The binder in this story covered a patch of strands, flanking loops and one stretch of helix on a Nudix hydrolase domain-containing protein from Hyphomicrobiales. All the structures and binding outcomes that follow came from computation, and none was measured.

The target sequence: MKKTKRAPGSIRAQVAAMPIRYRSSGAMEVLLVTSRTTQRWIVPKGWPIKGLTPAEAAAREAYEEAGVVGQITSEPIGRYTYWKRMSDHFVLCEATLFRLDVERQFETWPEQGQRESRWFSLDDAANLVDEPELATAMRMLQVAVAA

The starting minibinder, 94 residues long: MEEKFRRVKKELKELQKKTIFDIQIKMQKDPEDPNGVVFYVYLLPNGRTVATLAALMTNDPKEPIKIMAIYISEEYPEIGREVMDKIIEIIKRN

Computed backbone of the complex, before any changes:
């Protein structure tokens, strides 16, 4: 295994998309996917992509992991940290979170079958995700919409 | 392990009450490692992480909590470091 290029405790940047739709009732929902290894509910996320903005990279991850496309915000709606377990150490990741207003969900996509995906109310999604900052972002978005 | 987890969590709640900083401290099991425990220090009201720590806590009550990594935010380094030093002290005495 190659030696890591970062000291313990250094933070690694990731990008994430919060895919959003509105029901005909006006209710806002967010799409979550399961992680491959622990099958816990997360938002689509991944590493930055050379040549893409963070928002564009987040939109690509949403397509690859969940088959959704739409309009992604240019400015982040939040950030969240989580620890990624490696074989013999932990890596701290900070994901920059962008809102994706979903316009289409495809019937087939690159990671179809590797993950479950499901639409949840913002409140249910906030209770399902493990990262406290991510849950806060969902709750704050719900409050802003209701006002 | 549940006894040690509960003891540390109780001490963190007391630390949160005594601190002059407007922060929240959360301790949770790592979803990707059954022995993993993570600690987050958030600055209120926006919930920004100012410090975080990853550790291993096994089922063996004699085995010390092993600190694996520490992060202090560059945005609020004095708050993050001060609170984290106290968290480390709590971890080491349990």
């Amino acid at each position: 295994m190659k030696k890591t290029k970062r000291a313990p405790g250094s933070i690694r940047a990731q990008v994430a998309a919060m895919p959003i739709r509105y029901r005909s009732s006006g209710a806002m929902e967010v799409l979550l996917v399961t992680s491959r290894t622990t099958q816990r509910w997360i938002v689509p996320k991944g590493w930055p992509i050379k040549g893409l903005t963070p928002a564009e990279a987040a939109a690509r991850e949403a397509y690859e992991e969940a088959g959704v496309v739409g309009q992604i915000t240019s400015e982040p709606i939040g950030r969240y940290t989580y620890w990624k377990r490696m074989s013999d150490h932990f890596v701290l990741c900070e994901a920059t979170l962008f809102r994706l207003d979903v316009e289409r969900q495809f019937e087939t996509w690159p990671e179809q079958g590797q993950r479950e995906s499901r639409w949840f109310s913002l409140d249910d999604a906030a209770n399902l995700v493990d990262e406290p900052e991510l849950a806060t972002a969902m709750r704050m978005l719900q409050v802003a919409v209701a006002a | 392990m549940e006894e040690k987890f509960r003891r540390v969590k109780k001490e963190l709640k007391e630390l949160q009450k005594k601190t002059i900083f407007d922060i929240q401290i959360k301790m949770q099991k790592d979803p990707e490692d059954p022995n993993g425990v993570v600690f987050y220090v958030y600055l209120l009201p926006n919930g920004r992480t100012v410090a975080t720590l990853a550790a291993l806590m096994t089922n063996d009550p004699k085995e010390p909590i092993k600190i694996m990594a520490i992060y202090i935010s560059e945005e609020y380094p004095e708050i993050g470091r001060e609170v984290m030093d106290k968290i480390i002290e709590i971890i080491k005495r349990n």

At the start, the binder's strands lay across the target's Trp83, Phe90 and Leu92 and reached Pro132 and Glu133 on its helix. A binder loop met the target's Thr38, Arg40 and Arg85. Each mutant was made from the running best, initially this design, and compared with it.

## Mutant 1: Glu32Leu and Gly47Asn

With Glu32Leu and Gly47Asn, predicted affinity seemed about the same as that of the running best. Both edits sat in binder loops. Leu32 rested against the target's Thr38, as the glutamate had, while Asn47 reached target Thr136. The binder also gained a contact with target Arg79 and lost one with Arg85, so gains and losses may have cancelled. Neither edit was kept.

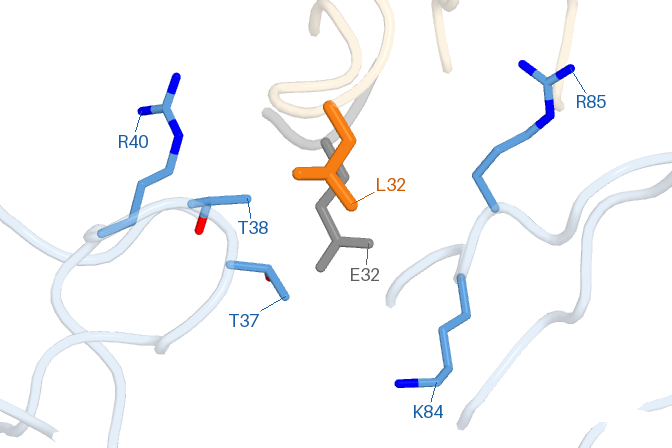
Glu32Leu near Thr37, Thr38, Arg40 and Arg85, with the old side chain gray, the new one orange and target residues blue. These views use one predicted model apiece and draw its polar contacts as dashes; the description keeps to bonds found in a majority of the models.

## Mutant 2: Gly47Phe

The binder carrying Gly47Phe outperformed the running best in modelled binding. The loop glycine had only grazed the target's Glu133, whereas phenylalanine lay against both Pro132 and Glu133. The ring probably helped by covering helix surface that glycine, with no side chain, left open. This became the running best.

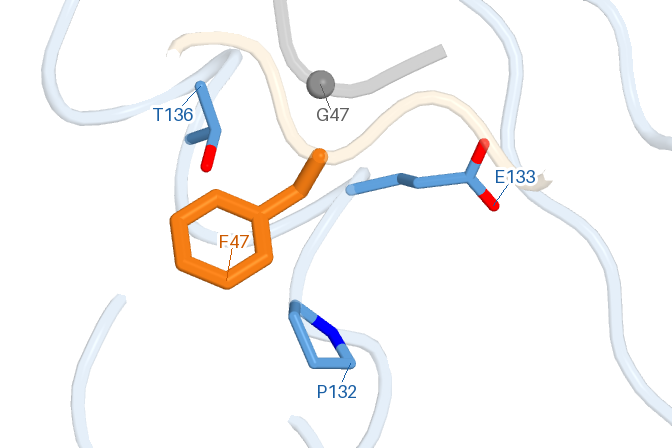
Gly47Phe beside target Pro132, Glu133 and Thr136.

## Mutant 3: Pro45Ala

In silico, Pro45Ala raised affinity greatly. Neither residue at this position in the binder's second strand held a steady contact with the target, but the whole pose moved. Binder Gln24 now met target Pro132, and binder Lys26 and Gln28 made new contacts with target Asp130, while binder Asp33 lost its salt bridge to target Arg85. Proline restricts the backbone and lacks an amide hydrogen, so replacing it may have let the strand settle differently. The edit was carried forward.

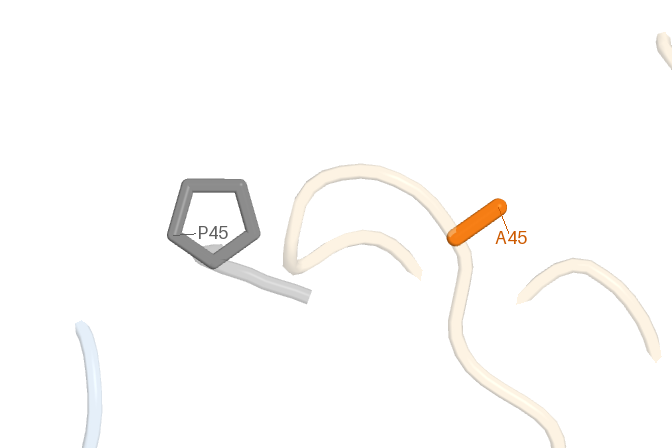
Pro45Ala, with the old binder laid onto the new pose and no target residue close enough to draw.

## Mutant 4: Lys29Ile and Tyr42Phe

The computed affinity of the Lys29Ile and Tyr42Phe mutant was about level with the running best. In the first strand, Ile29 leaned on the target's Thr38, which lysine had scarcely reached. In the second, Phe42 kept tyrosine's contact with target Pro132, suggesting that the hydroxyl mattered little there. Both edits were left behind.

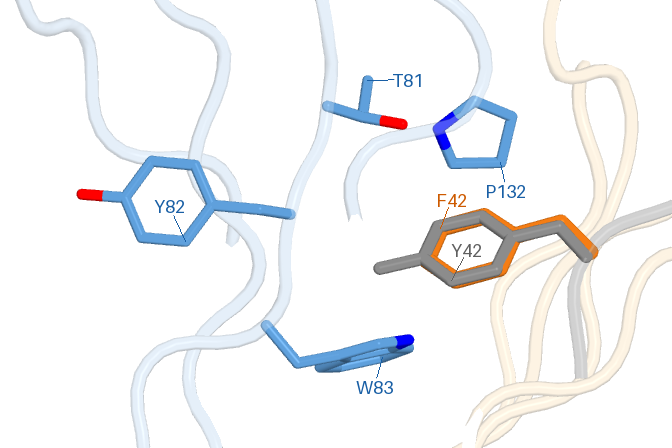
Tyr42Phe among target Thr81, Tyr82, Trp83 and Pro132.

## Mutant 5: Thr49His and Tyr71Trp

Next came Thr49His with Tyr71Trp, which fell short of the running best in predicted binding. In the third strand, His49 kept the hydrogen bond to target Thr81 and the backbone bond to Glu133, but lost threonine's other hydrogen bond to Glu133. The neighbouring binder Arg48 lost its salt bridges to target Glu94 and Glu133. In the fourth strand, Trp71 covered target Ile11, Trp83 and Leu92, as tyrosine had. Either the disturbed polar contacts or the bulkier ring could have been responsible, and the pair was dropped.

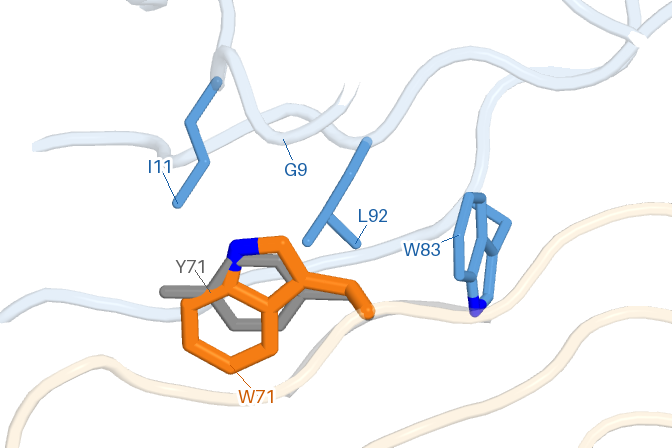
Tyr71Trp with target Gly9, Ile11, Trp83 and Leu92.

## Mutant 6: Pro31Gln and Glu32Tyr

Pro31Gln and Glu32Tyr were predicted to leave affinity about where it was. Binder Pro31 had touched target Thr37, Thr38 and Arg85; glutamine kept only Thr37, but added a hydrogen bond to it. Tyr32 lay along target Arg85, Met86 and Ser87, just as glutamate did by this stage. The loop apparently accepted quite different chemistry, and the running best stood.

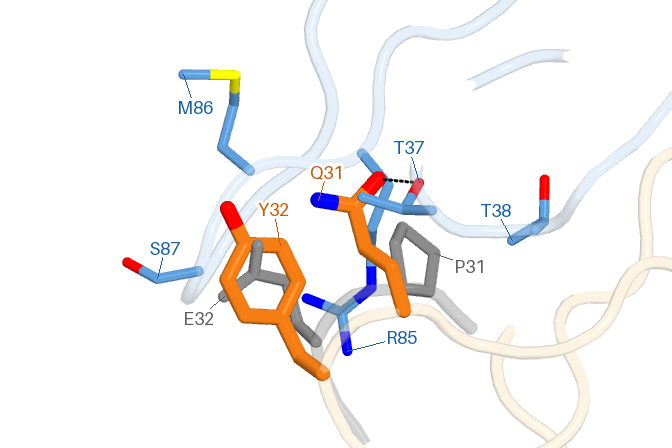
Pro31Gln and Glu32Tyr beside target Thr37, Thr38, Arg85, Met86 and Ser87.

## Mutant 7: Leu44Tyr and Ala54Leu

With Leu44Tyr and Ala54Leu, modelled affinity was far below that of the running best. Binder Leu44 had rested on target Pro132, whereas tyrosine met Glu133 instead. In the third strand, Leu54 faced the same target rings as alanine, Trp83 and Phe90, but binder Val38 lost Phe90 and binder Glu32 lost target Met86 and Ser87. The larger leucine may have propped the surfaces apart, although its effect could not be separated from the tyrosine's. Both were discarded.

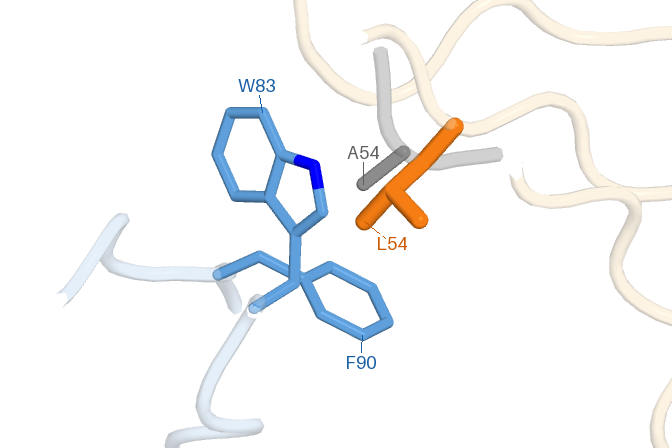
Ala54Leu against target Trp83 and Phe90.

## Mutant 8: Tyr40His and Ile67Asn

A binder bearing Tyr40His and Ile67Asn roughly matched the running best in computed binding. In the second strand, Tyr40 had spanned target Trp83 and Phe90, while the smaller histidine reached only Trp83. Asn67 brushed target Asp88 and Phe90, where isoleucine had made no lasting contact. Binder Met68 also lost Phe90, and binder Thr49 its hydrogen bond to target Thr81. The contacts did not explain why these losses cost so little. Neither edit was retained.

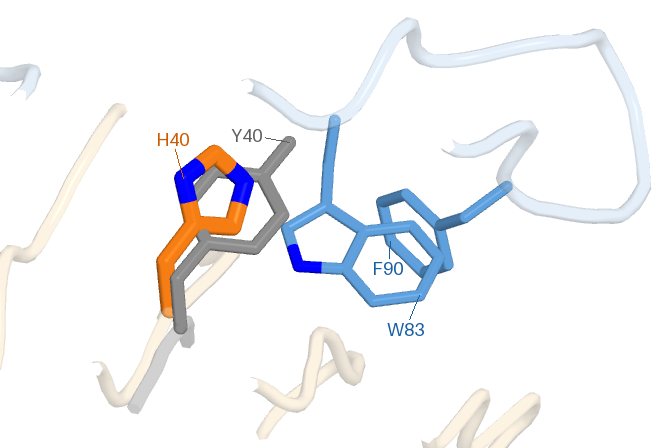
Tyr40His next to target Trp83 and Phe90.

## Mutant 9: Lys26Phe and Pro77Glu

In the calculations, Lys26Phe with Pro77Glu raised affinity. In the first strand, lysine had lain against target Asp130; phenylalanine kept that contact and added Pro132, whose nonpolar ring is a natural partner for an aromatic side chain. Position 77, in the binder's second helix, had no stable target contact before or after. That made Phe26 the likelier contributor, but the edits were never tested apart. Both entered the running best.

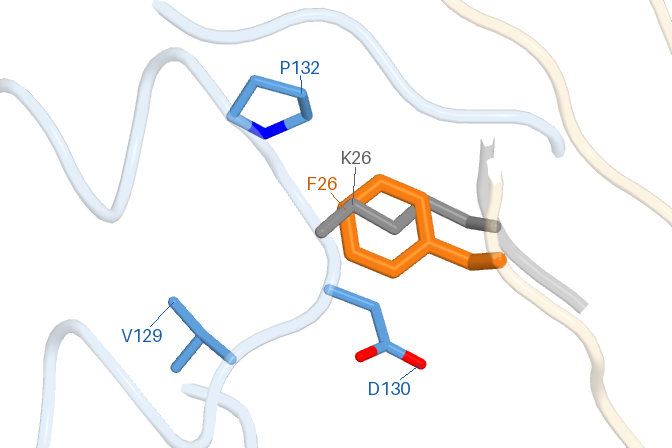
Lys26Phe beside target Val129, Asp130 and Pro132.

## Mutant 10: Ala69Tyr

The Ala69Tyr mutant's predicted affinity was lower than that of the running best. In the fourth strand, alanine had sat against target Trp83. Tyrosine reached target Arg6, His89 and Phe90 as well, but binder Tyr71 lost its hold on Trp83. The large ring probably disturbed a close fit, at a cost its extra contacts could not repay. Alanine stayed.

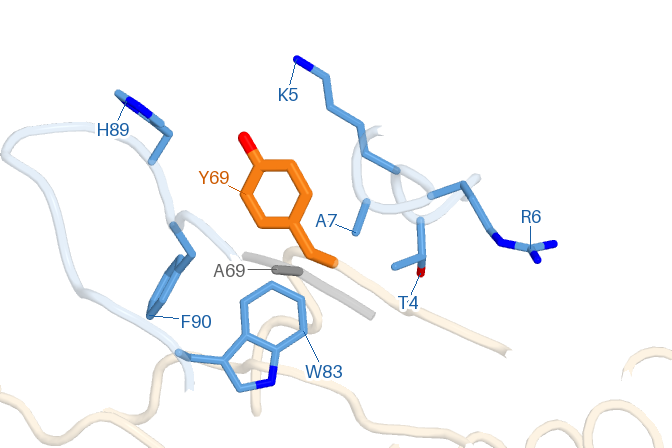
Ala69Tyr with target residues including Arg6, Trp83, His89 and Phe90.

## Mutant 11: Phe47Leu

Carrying Phe47Leu, the binder was about equal to the running best in modelled binding. By now binder Phe47 rested on target Thr136, and leucine only skimmed Glu133 and Thr136. In this pose, then, the loop did not seem to need an aromatic ring, despite the earlier gain over glycine. Phenylalanine remained.

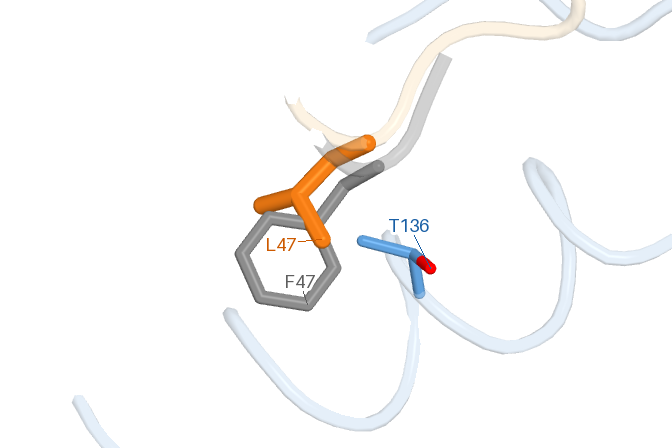
Phe47Leu near target Thr136.

## Mutant 12: Lys29Tyr

Lys29Tyr was predicted to lower affinity. Like lysine, tyrosine made only glancing contact with target Thr38. In the adjoining loop, however, binder Pro31 lost target Thr37, and binder Glu32 lost target Arg85 and Met86. Since isoleucine had been tolerated here in a paired edit, the trouble was more plausibly the ring displacing the loop than the missing charge. The edit was dropped.

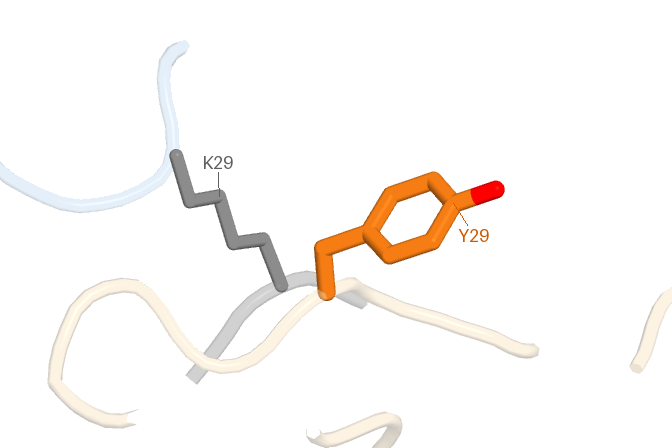
Lys29Tyr, with no target residue near enough to draw.

## Mutant 13: Glu32Asp and Ile70Leu

For Glu32Asp with Ile70Leu, computed affinity came out below the running best. The shorter aspartate formed a salt bridge with target Arg85 but gave up glutamate's packing along Arg85, Met86 and Ser87, and binder Pro31 lost target Thr38. Position 70, in the fourth strand, hardly met target Trp83 in either form. Lost reach in the loop may have outweighed the charge pair, though Leu70 could also have contributed. Neither was kept.

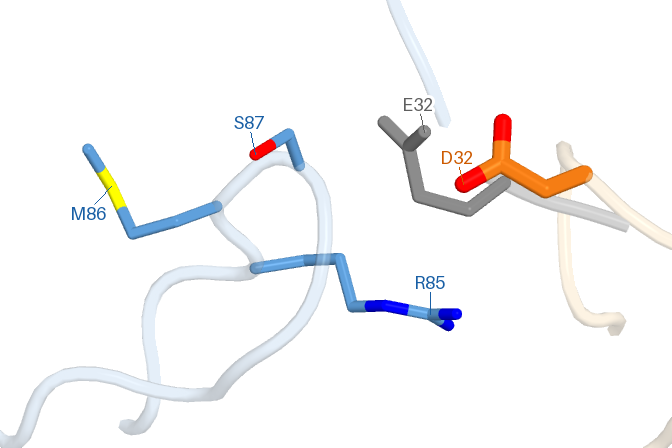
Glu32Asp beside target Arg85, Met86 and Ser87.

## Mutant 14: Glu32Leu

The binder with Glu32Leu alone performed much like the running best in predicted binding. Leucine lay against target Arg85 and Ser87, though no longer Met86. Together with the tyrosine and aspartate mutants, this suggested that covering the target loop mattered more here than negative charge. The running best kept its glutamate.

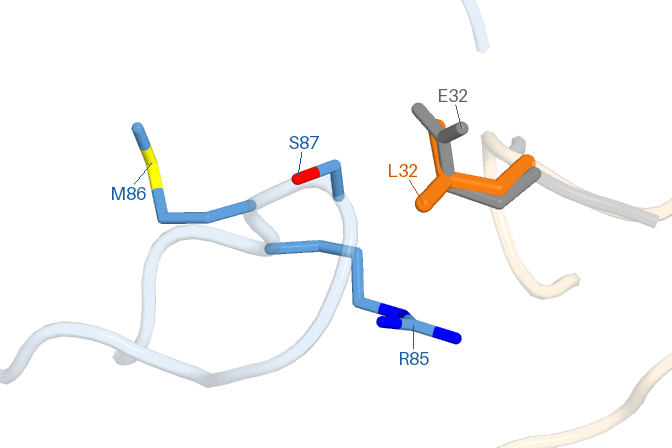
Glu32Leu alongside target Arg85, Met86 and Ser87.

## Mutant 15: Leu44Pro and Leu56Arg

In silico, Leu44Pro and Leu56Arg lowered affinity sharply. Pro44 lost leucine's contact with target Pro132, and Arg56, in the third strand, brought a positive charge close to target Arg85, which leucine had only brushed. The pose shifted, and binder Gln24 lost Pro132 while binder Phe26 lost target Asp130. A strand distorted by proline and repulsion between arginines were both plausible causes. The pair was rejected.

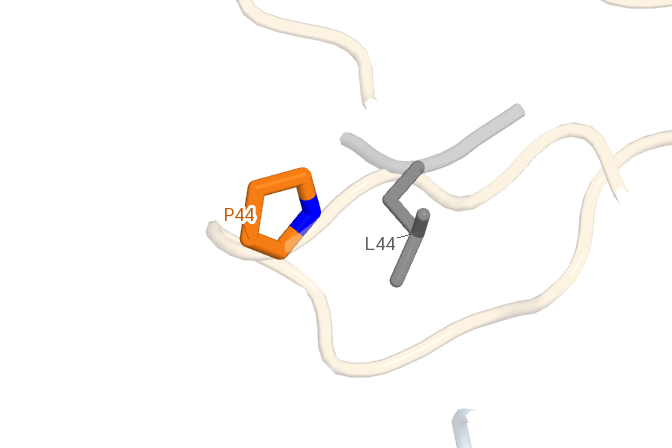
Leu44Pro, with the old binder overlaid on the new pose and no target residue close enough to draw.

## Mutant 16: Arg48Val and Glu74Gln

With Arg48Val and Glu74Gln, modelled affinity appeared about the same as that of the running best. Val48 gave up arginine's salt bridges to target Glu94 and Glu133, retaining only a faint touch on Glu133. Binder position 74, in a loop, made no consistent target contact either way. Those bridges seemingly added little, perhaps because water competes well for charged groups. Neither edit was adopted.

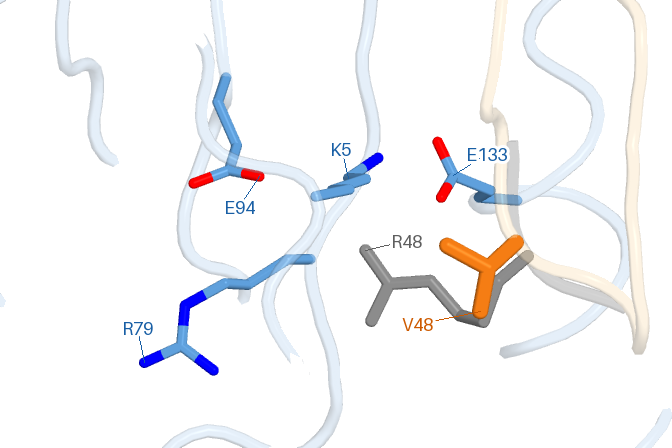
Arg48Val with target Lys5, Arg79, Glu94 and Glu133.

## What the target wanted

The best design overall was mutant 9, which carried Lys26Phe, Pro45Ala, Gly47Phe and Pro77Glu. It was predicted to bind far better than the starting design, and its interface was modelled with confidence.

Its sequence: MEEKFRRVKKELKELQKKTIFDIQIFMQKDPEDPNGVVFYVYLLANFRTVATLAALMTNDPKEPIKIMAIYISEEYEEIGREVMDKIIEIIKRN

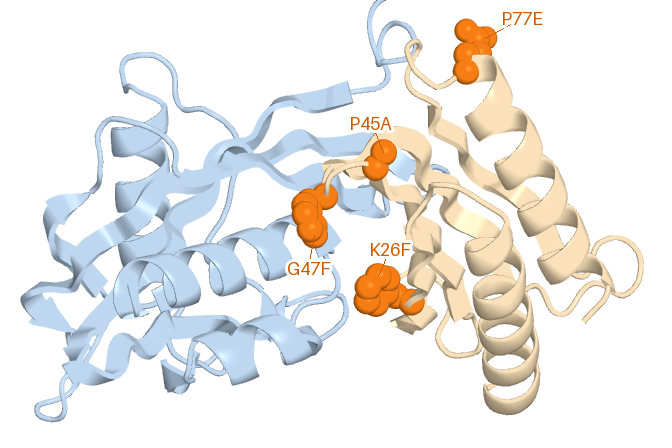
The whole final complex, with the target pale blue, the binder pale orange and side chains that differ from the start as orange spheres.

The predictions favored a close fit over the target's Trp83, Phe90 and Leu92. Small binder residues, Thr52, Ala54 and Ala69, lay against Trp83, while Val38, Tyr40, Met68 and Tyr71 completed the cover. They also favored surrounding target Pro132 with the largely nonpolar side chains of binder Phe26, Tyr42 and Leu44, with phenylalanine or leucine nearby at 47. The largest predicted gain came from alanine in place of proline at binder position 45, which had no steady target contact itself.

The preferred design hydrogen-bonded through binder Gln28 to target Asp130, Thr49 to target Glu133 and Thr52 to target Trp83. Charge seemed dispensable at binder positions 48 and 32, although 32 appeared to need enough size to lie along the target loop.

The predictions argued against tyrosine at binder positions 29 and 69. Less certainly, because the edits came in pairs, they also disfavored extra bulk at 54, tyrosine or proline at 44, aspartate at 32, histidine at 49 with tryptophan at 71, and a positive charge at 56 facing the target's Arg85.